Teaching a nanobody to grip a bacterial phosphatase

The target is phosphoglycolate phosphatase from bacteria, an enzyme that removes the phosphate from 2-phosphoglycolate. The sequence used here may be only one domain of the protein.

Target sequence: MTSSAPVRAVLFDLDGTLLDTAPDMIGALNALRDERGLEPLPFADLRPFVSHGSVALVRLGFPDATPSEFETLRQRFLELYGARIAEGTRPFPGTEALLDALEERRIPWGIVTNKPTRLTEALLEALELRHRACSVVCGDTFPERKPHPRPLLHAAAEAGAAPTQCLFVGDAQRDVLAARAAQMRALVARFGYIGPEDRVDSWPAHGWIDSPLDVLGWLDREADDPFLRR

The binder is a nanobody, a single antibody domain of 120 residues that reaches its target mostly through three loops, CDR1, CDR2 and CDR3. Residues are numbered straight along each chain, not by an antibody scheme.

Starting nanobody: QVQLVETGGGLVQAGGSLRLSCAASGNISRVPVTGWFRQAPGKQRELVAAIIVRVLPKYADSVKGRFTISRDNTKGSVYLQMNSLKPEDTAVYYCAAYYIVSEDSEKEYWGRGTQVTVSS

All the structures and outcomes below are computed, not measured, so an experiment could tell a different story.

The site on the target mixes greasy and charged surface. Helices supply F49, V55, A56, L60 and F70, with P63 in a loop nearby. Around them sit the target's charges: R59, D64, R145 and R174, with E197 and D198 toward one edge. In the starting model, the binder's CDR1 and CDR2 cover F49, L60 and P63, while CDR3 runs past V55 toward N114 and R145. Three CDR3 acids, E103, D104 and E106, form salt bridges with target arginines. Each mutant below is compared with the baseline, meaning the best design so far.

The first mutant carries two substitutions, P32→L in CDR1 and R54→Y in CDR2. In the baseline, P32 touches the target's F49 and L60, and R54 rests against P196. In terms of binding, the pair is predicted to be an improvement over the baseline, and both changes are carried forward. L32 keeps the old contacts and adds A56. Y54 now reaches F49, P196 and E197, and hydrogen-bonds to E197. The binder's R30 loses its salt bridge with D198, while its R71 gains one with E197. A likely reason is that tyrosine offers both an aromatic face for F49 and P196 and a hydroxyl for polar contacts, but the two substitutions are not separated here.

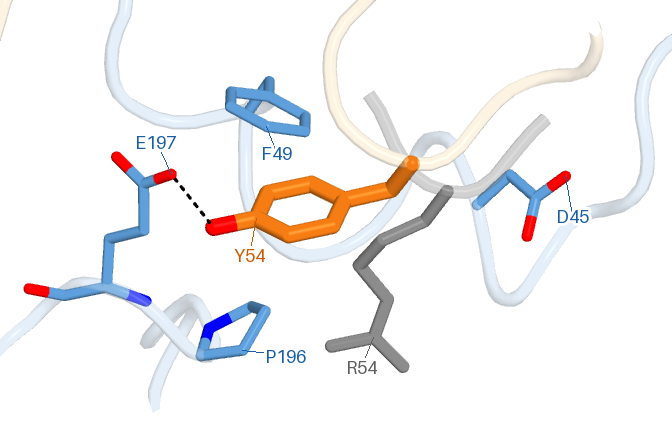
R54→Y near target residues D45, F49, P196 and E197, with the old side chain in gray, the new one in orange and the target in blue. Dashes in these pictures mark polar contacts in a single prediction; the description keeps to bonds found in a majority of the models.

Next comes I52→V in CDR2. I52 sits against the target's L60 and P63. According to the structural model, this substitution leaves predicted binding to the target unaffected, so I52 stays. V52 keeps L60 but loses P63, and the backbone of the binder's E103 picks up a hydrogen bond to S54. Valine is just a slightly smaller version of isoleucine, which probably explains why so little changes.

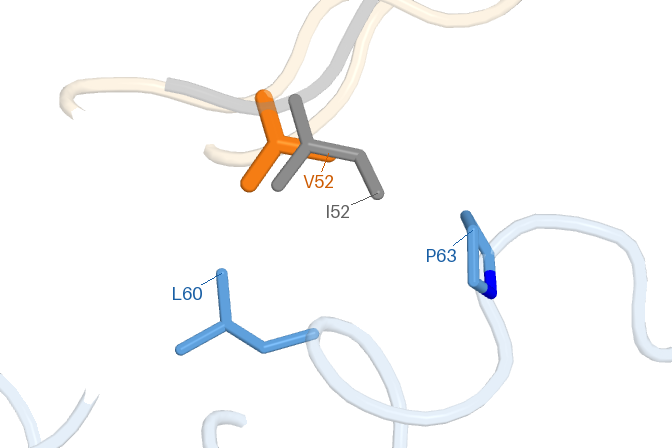
I52→V beside target residues L60 and P63.

Another double mutant pairs L56→I in CDR2 with D104→E in CDR3. L56 has no lasting contact with the target, while D104 forms a salt bridge with R145. The model expects this mutant to bind the target about as tightly as the baseline, which is kept. I56 still touches nothing steadily, and E104 keeps the salt bridge with R145. Elsewhere, Y54 loses its hydrogen bond to E197 and E103 its salt bridge with R145. Since glutamate carries the same charge as aspartate, the pairing at 104 can plausibly survive the longer side chain.

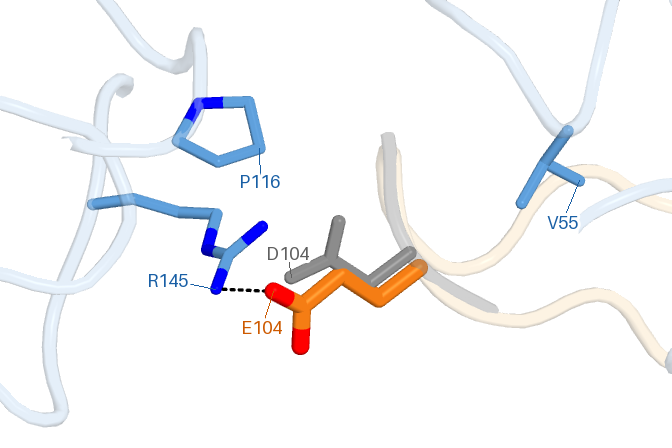
D104→E near target residues V55, P116 and R145.

The following mutant changes two more CDR3 positions, S102→N and E106→D. S102 makes only slight contact with V55 and R145. E106 does more, lying against V55 and F70 while forming a salt bridge with R59. Scored against the target, the variant shows a large predicted loss in affinity, and the baseline stands. The model settles on no reliable placement for this mutant, so there are no new contacts to interpret. Aspartate is shorter than glutamate and may serve R59 less well, but the asparagine could also be at fault.

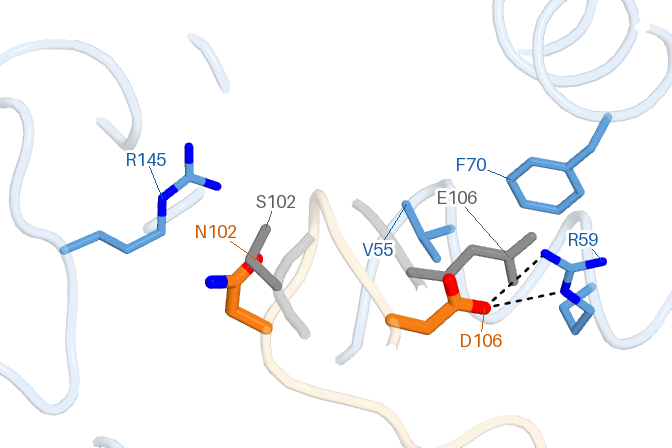
S102→N and E106→D near target residues V55, R59, F70 and R145.

Now a single substitution at the heart of CDR3, E103→W. E103 is a busy residue: it touches G53 and N114, hydrogen-bonds to N114, and forms salt bridges with R145 and R174. Tryptophan gives up that charge. In terms of predicted binding, the mutant is a step forward from the baseline, and W103 is carried forward. The new side chain spreads across M25, G53, S54, L78, N114, K115, P116 and L119, and the residue's backbone hydrogen-bonds to S54 and V55. S102 gains a hydrogen bond to R145, while Y54 loses its bond to E197. The large aromatic surface, set among nonpolar residues such as M25, L78 and L119, probably more than repays the lost salt bridges.

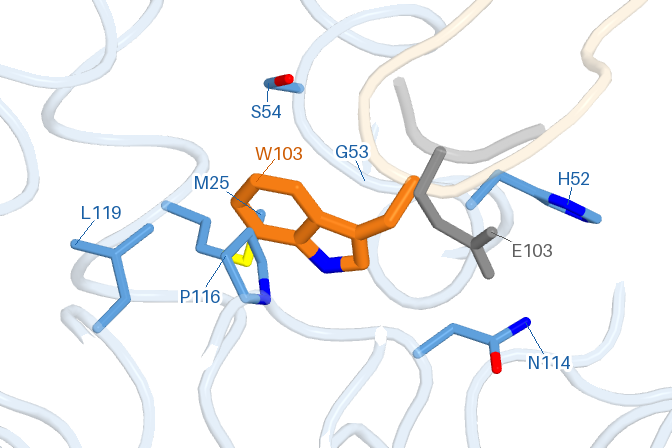
E103→W among target residues M25, H52, G53, S54, N114, P116 and L119.

With tryptophan in the baseline, W103→H tests a smaller ring in the same place. At stake are the broad contacts from M25 to L119 and the backbone hydrogen bonds to S54 and V55. According to the structural model, this substitution greatly decreases predicted binding to the target, so W103 stays. No dependable pose emerges, and the histidine's contacts cannot be read. It is still an aromatic residue, but a smaller and more polar one, and so probably a poor filler for a space lined with nonpolar side chains.

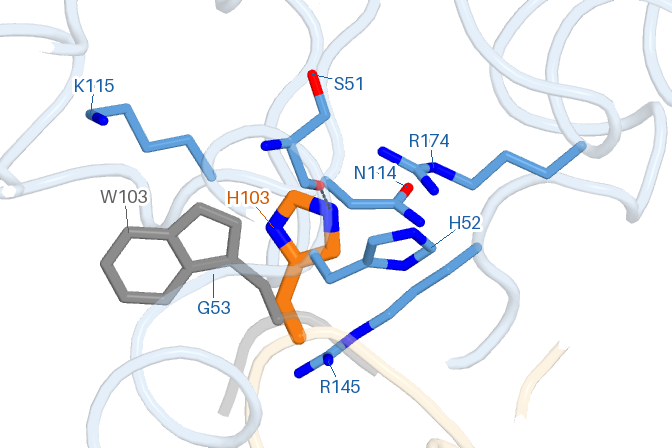
W103→H near target residues S51, H52, G53, N114, K115, R145 and R174.

W103→T goes further, replacing the ring with a small polar side chain and putting the same wide set of contacts at risk. This mutant is predicted to bind the target less tightly than the baseline, a plain loss, and it is set aside. The binder shifts on the surface. T103 touches N114, hydrogen-bonds to N114 and R174, and uses its backbone to bond to R145. L32 gains contact with R59, but S102 loses its contacts with R145. Threonine's new hydrogen bonds apparently do not make up for the nonpolar surface that tryptophan covered.

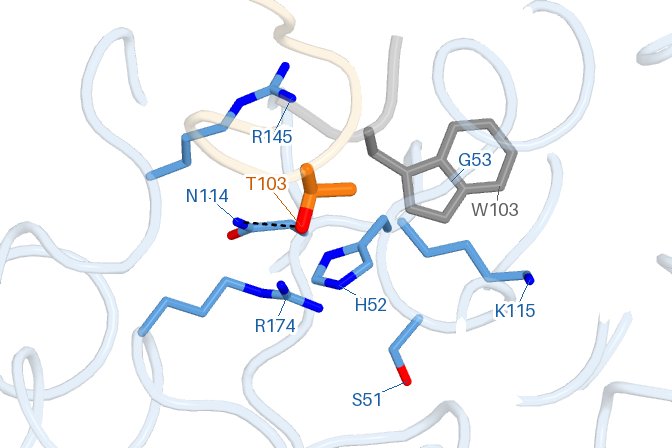
W103→T near target residues S51, H52, G53, N114, K115, R145 and R174.

The same W103→T returns with a partner, S105→H. S105 makes only a faint contact with V55, whereas W103 holds its full set. Scored against the target, the double mutant shows a large predicted loss in affinity, and the baseline is unchanged. Once more the model finds no trustworthy pose. Threonine alone costs less than this, so the histidine seems to add to the damage, though without a pose the contacts cannot say how.

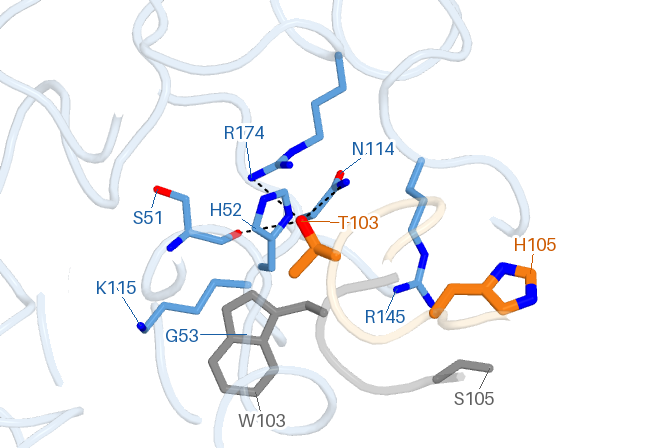
W103→T and S105→H near target residues S51, H52, G53, N114, K115, R145 and R174.

Attention returns to CDR2 with I52→P. In the current baseline, I52 touches the target's P63. In terms of binding, this substitution is predicted to be an improvement over the baseline, and P52 is carried forward. P52 keeps the contact with P63, the neighboring A50 now reaches P63 too, and K58 lies against D64. Proline is stiffer than isoleucine, which may help hold this part of the loop against the target, but the change in contacts is modest and explains the gain only in part.

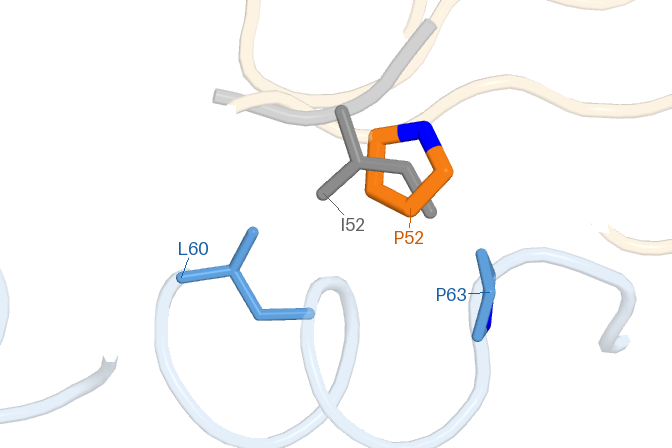
I52→P beside target residues L60 and P63.

P52→V then puts a flexible, branched side chain where the proline was, with the contact to P63 at stake. According to the structural model, it decreases predicted binding to the target, and P52 is kept. V52 actually touches more, meeting both L60 and P63, and Y54 gains a hydrogen bond to the backbone of E197. Against that, A50 loses P63, and the binder's R30 ends up close to R174. Two positive charges near each other are unfavorable, which may contribute to the loss.

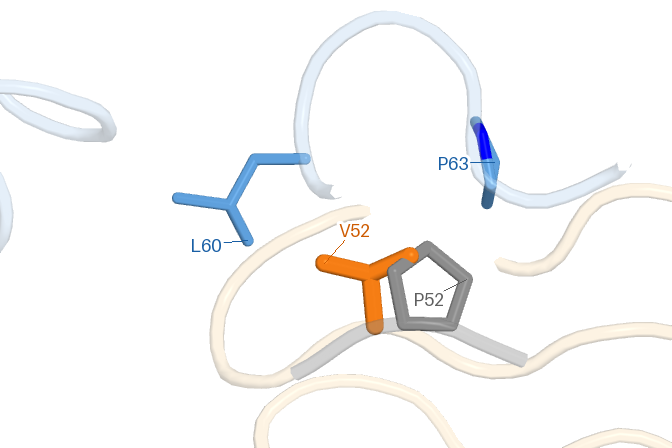
P52→V beside target residues L60 and P63.

D104→E is now tried alone, with W103 and P52 in place. D104 holds a salt bridge with R145. The mutant is predicted to bind the target about as tightly as the baseline, so D104 remains. This time the glutamate does not keep the salt bridge. It rests against P116 instead, and S102 loses its hydrogen bond to R145. That losing both costs so little suggests that neither is decisive in this design.

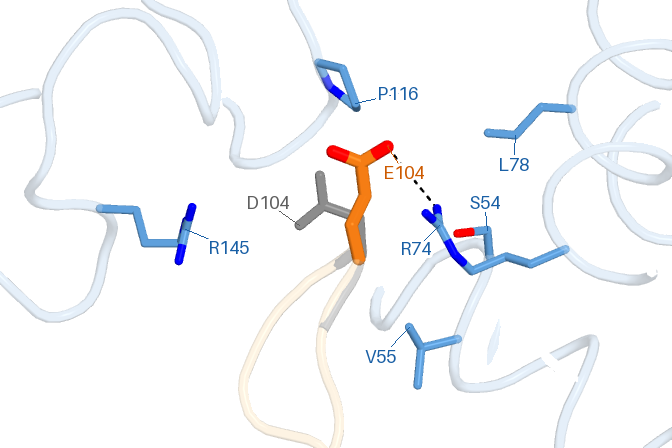
D104→E near target residues S54, V55, R74, L78, P116 and R145.

Another double mutant joins L56→I to W103→T. L56 still has no steady contact, and W103 still has its broad one. Scored against the target, the pair shows a predicted loss in affinity, plain in size, and is not adopted. I56 touches nothing lasting. T103 again hydrogen-bonds to N114 and R174, while D104 loses its salt bridge with R145. Threonine alone gave a similar loss earlier, so the missing tryptophan surface is the likelier cause.

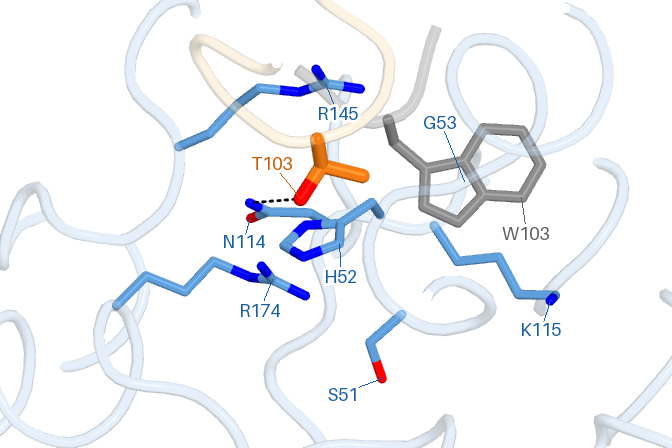
W103→T, from the mutant that also carries L56→I, near target residues S51, H52, G53, N114, K115, R145 and R174.

E106→I asks what the glutamate's charge is worth. E106 lies against V55 and F70 and forms a salt bridge with R59. In terms of predicted binding, this substitution is a step backward from the baseline, and E106 stays. I106 still covers V55 and F70 and touches R59, but it has no charge to pair with that arginine, the most likely reason for the loss. V33, A50 and P52 also lose their contacts with P63.

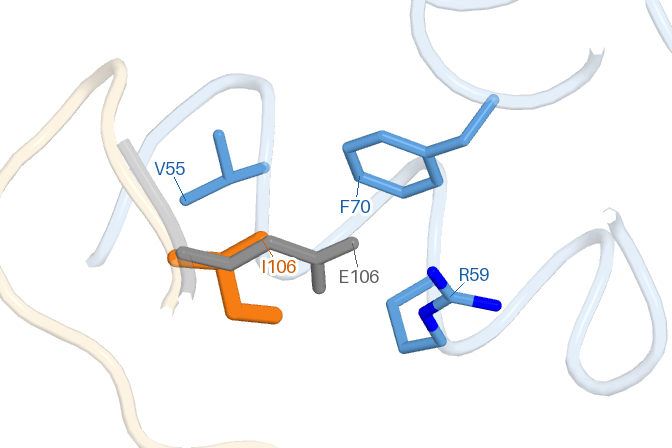
E106→I near target residues V55, R59 and F70.

I100→L swaps one greasy CDR3 side chain for another of the same size. I100 sits against A56. According to the structural model, the change leaves predicted binding to the target unaffected, and I100 is retained. L100 meets H52 and V55 instead, and small contacts shift elsewhere, including W103 letting go of M25. The nonpolar character is preserved, which probably matters more here than the exact shape.

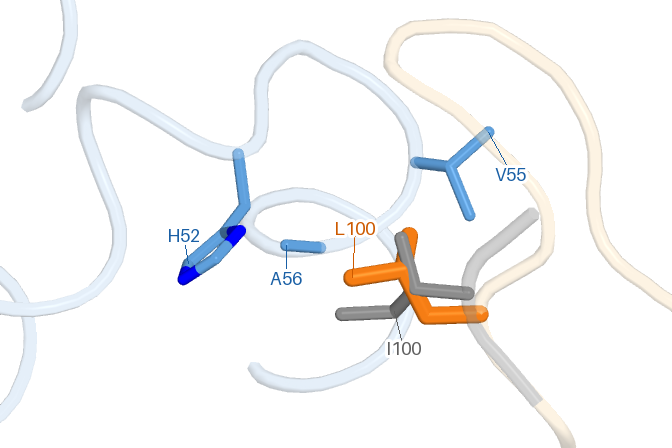
I100→L near target residues H52, V55 and A56.

Y54→W is then combined with W103→T. Y54 touches F49 and P196, and W103 keeps its wide footprint. This double mutant is predicted to bind the target far less tightly than the baseline, which is unchanged. W54 holds F49 and P196 and adds D45, and R30 regains its salt bridge with D198. T103 keeps its hydrogen bonds to N114 and R174 but not the tryptophan's broad cover. The larger ring at 54 clearly does not rescue the threonine, and the contacts do not show why the pair fares worse than threonine alone.

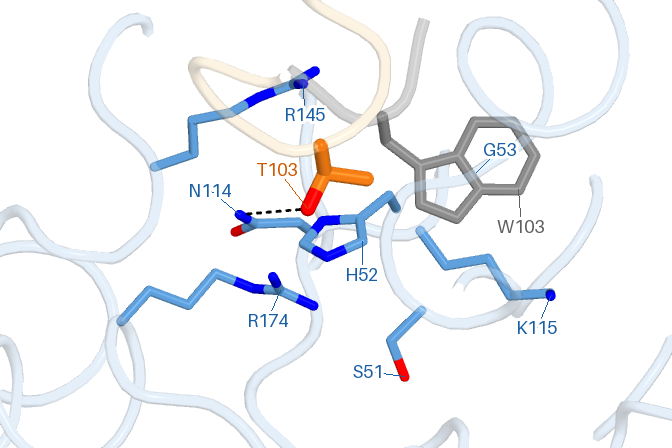
W103→T, from the mutant that also carries Y54→W, near target residues S51, H52, G53, N114, K115, R145 and R174.

Last, I100→V trims the same CDR3 side chain that leucine replaced, with its contact to A56 in play. Scored against the target, the variant shows no predicted change in affinity, and the baseline keeps I100. V100 touches both V55 and A56. A slightly smaller nonpolar residue still suits this nonpolar spot.

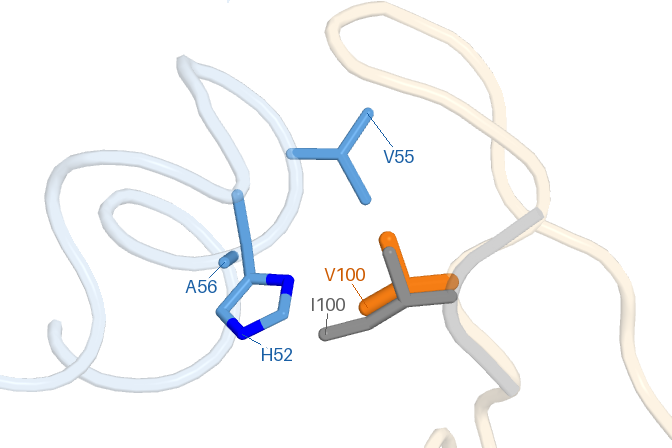
I100→V near target residues H52, V55 and A56.

The best design overall is therefore the baseline carrying P32→L, R54→Y, E103→W and I52→P. It is predicted to bind far better than the starting nanobody, with moderate confidence in the modelled interface.

Final nanobody: QVQLVETGGGLVQAGGSLRLSCAASGNISRVLVTGWFRQAPGKQRELVAAIPVYVLPKYADSVKGRFTISRDNTKGSVYLQMNSLKPEDTAVYYCAAYYIVSWDSEKEYWGRGTQVTVSS

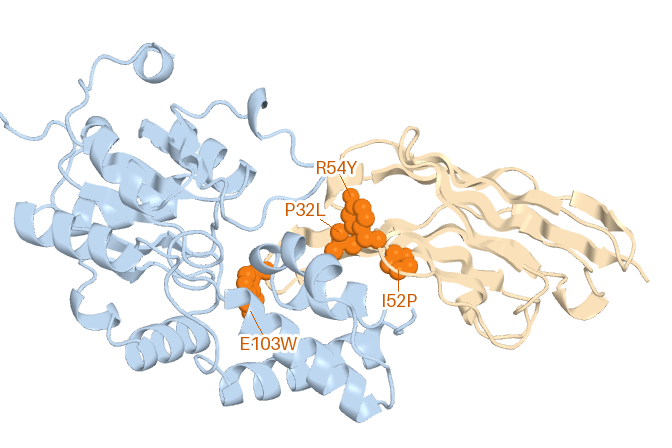
The whole final complex, with the target in pale blue, the binder in pale orange and the side chains that differ from the start as orange spheres.

What does this target want from a binder? The predictions favor, above all, a large aromatic side chain at position 103, where tryptophan covers the surface from M25 to L119. Glutamate does less well there, threonine falls short even with its hydrogen bonds, and histidine fares worst of the single changes. They also favor glutamate at 106, which combines contact with V55 and F70 and a negative charge for R59. Isoleucine keeps the first and loses the second, while the shorter aspartate was tested only alongside another change.

At position 52, proline against P63 is favored over isoleucine or valine, which look interchangeable. Position 100 needs a nonpolar side chain near V55 and A56, and isoleucine, leucine and valine all serve. Position 104 tolerates either acid. Leucine at 32 and tyrosine at 54 suit the patch around F49, L60 and P196, but they arrived together, so their shares are unknown. Position 56 makes no steady contact and offers little to work with. The main things to avoid are small or polar replacements for W103, losing the negative charge at 106, and counting on new hydrogen bonds to pay for lost nonpolar contact.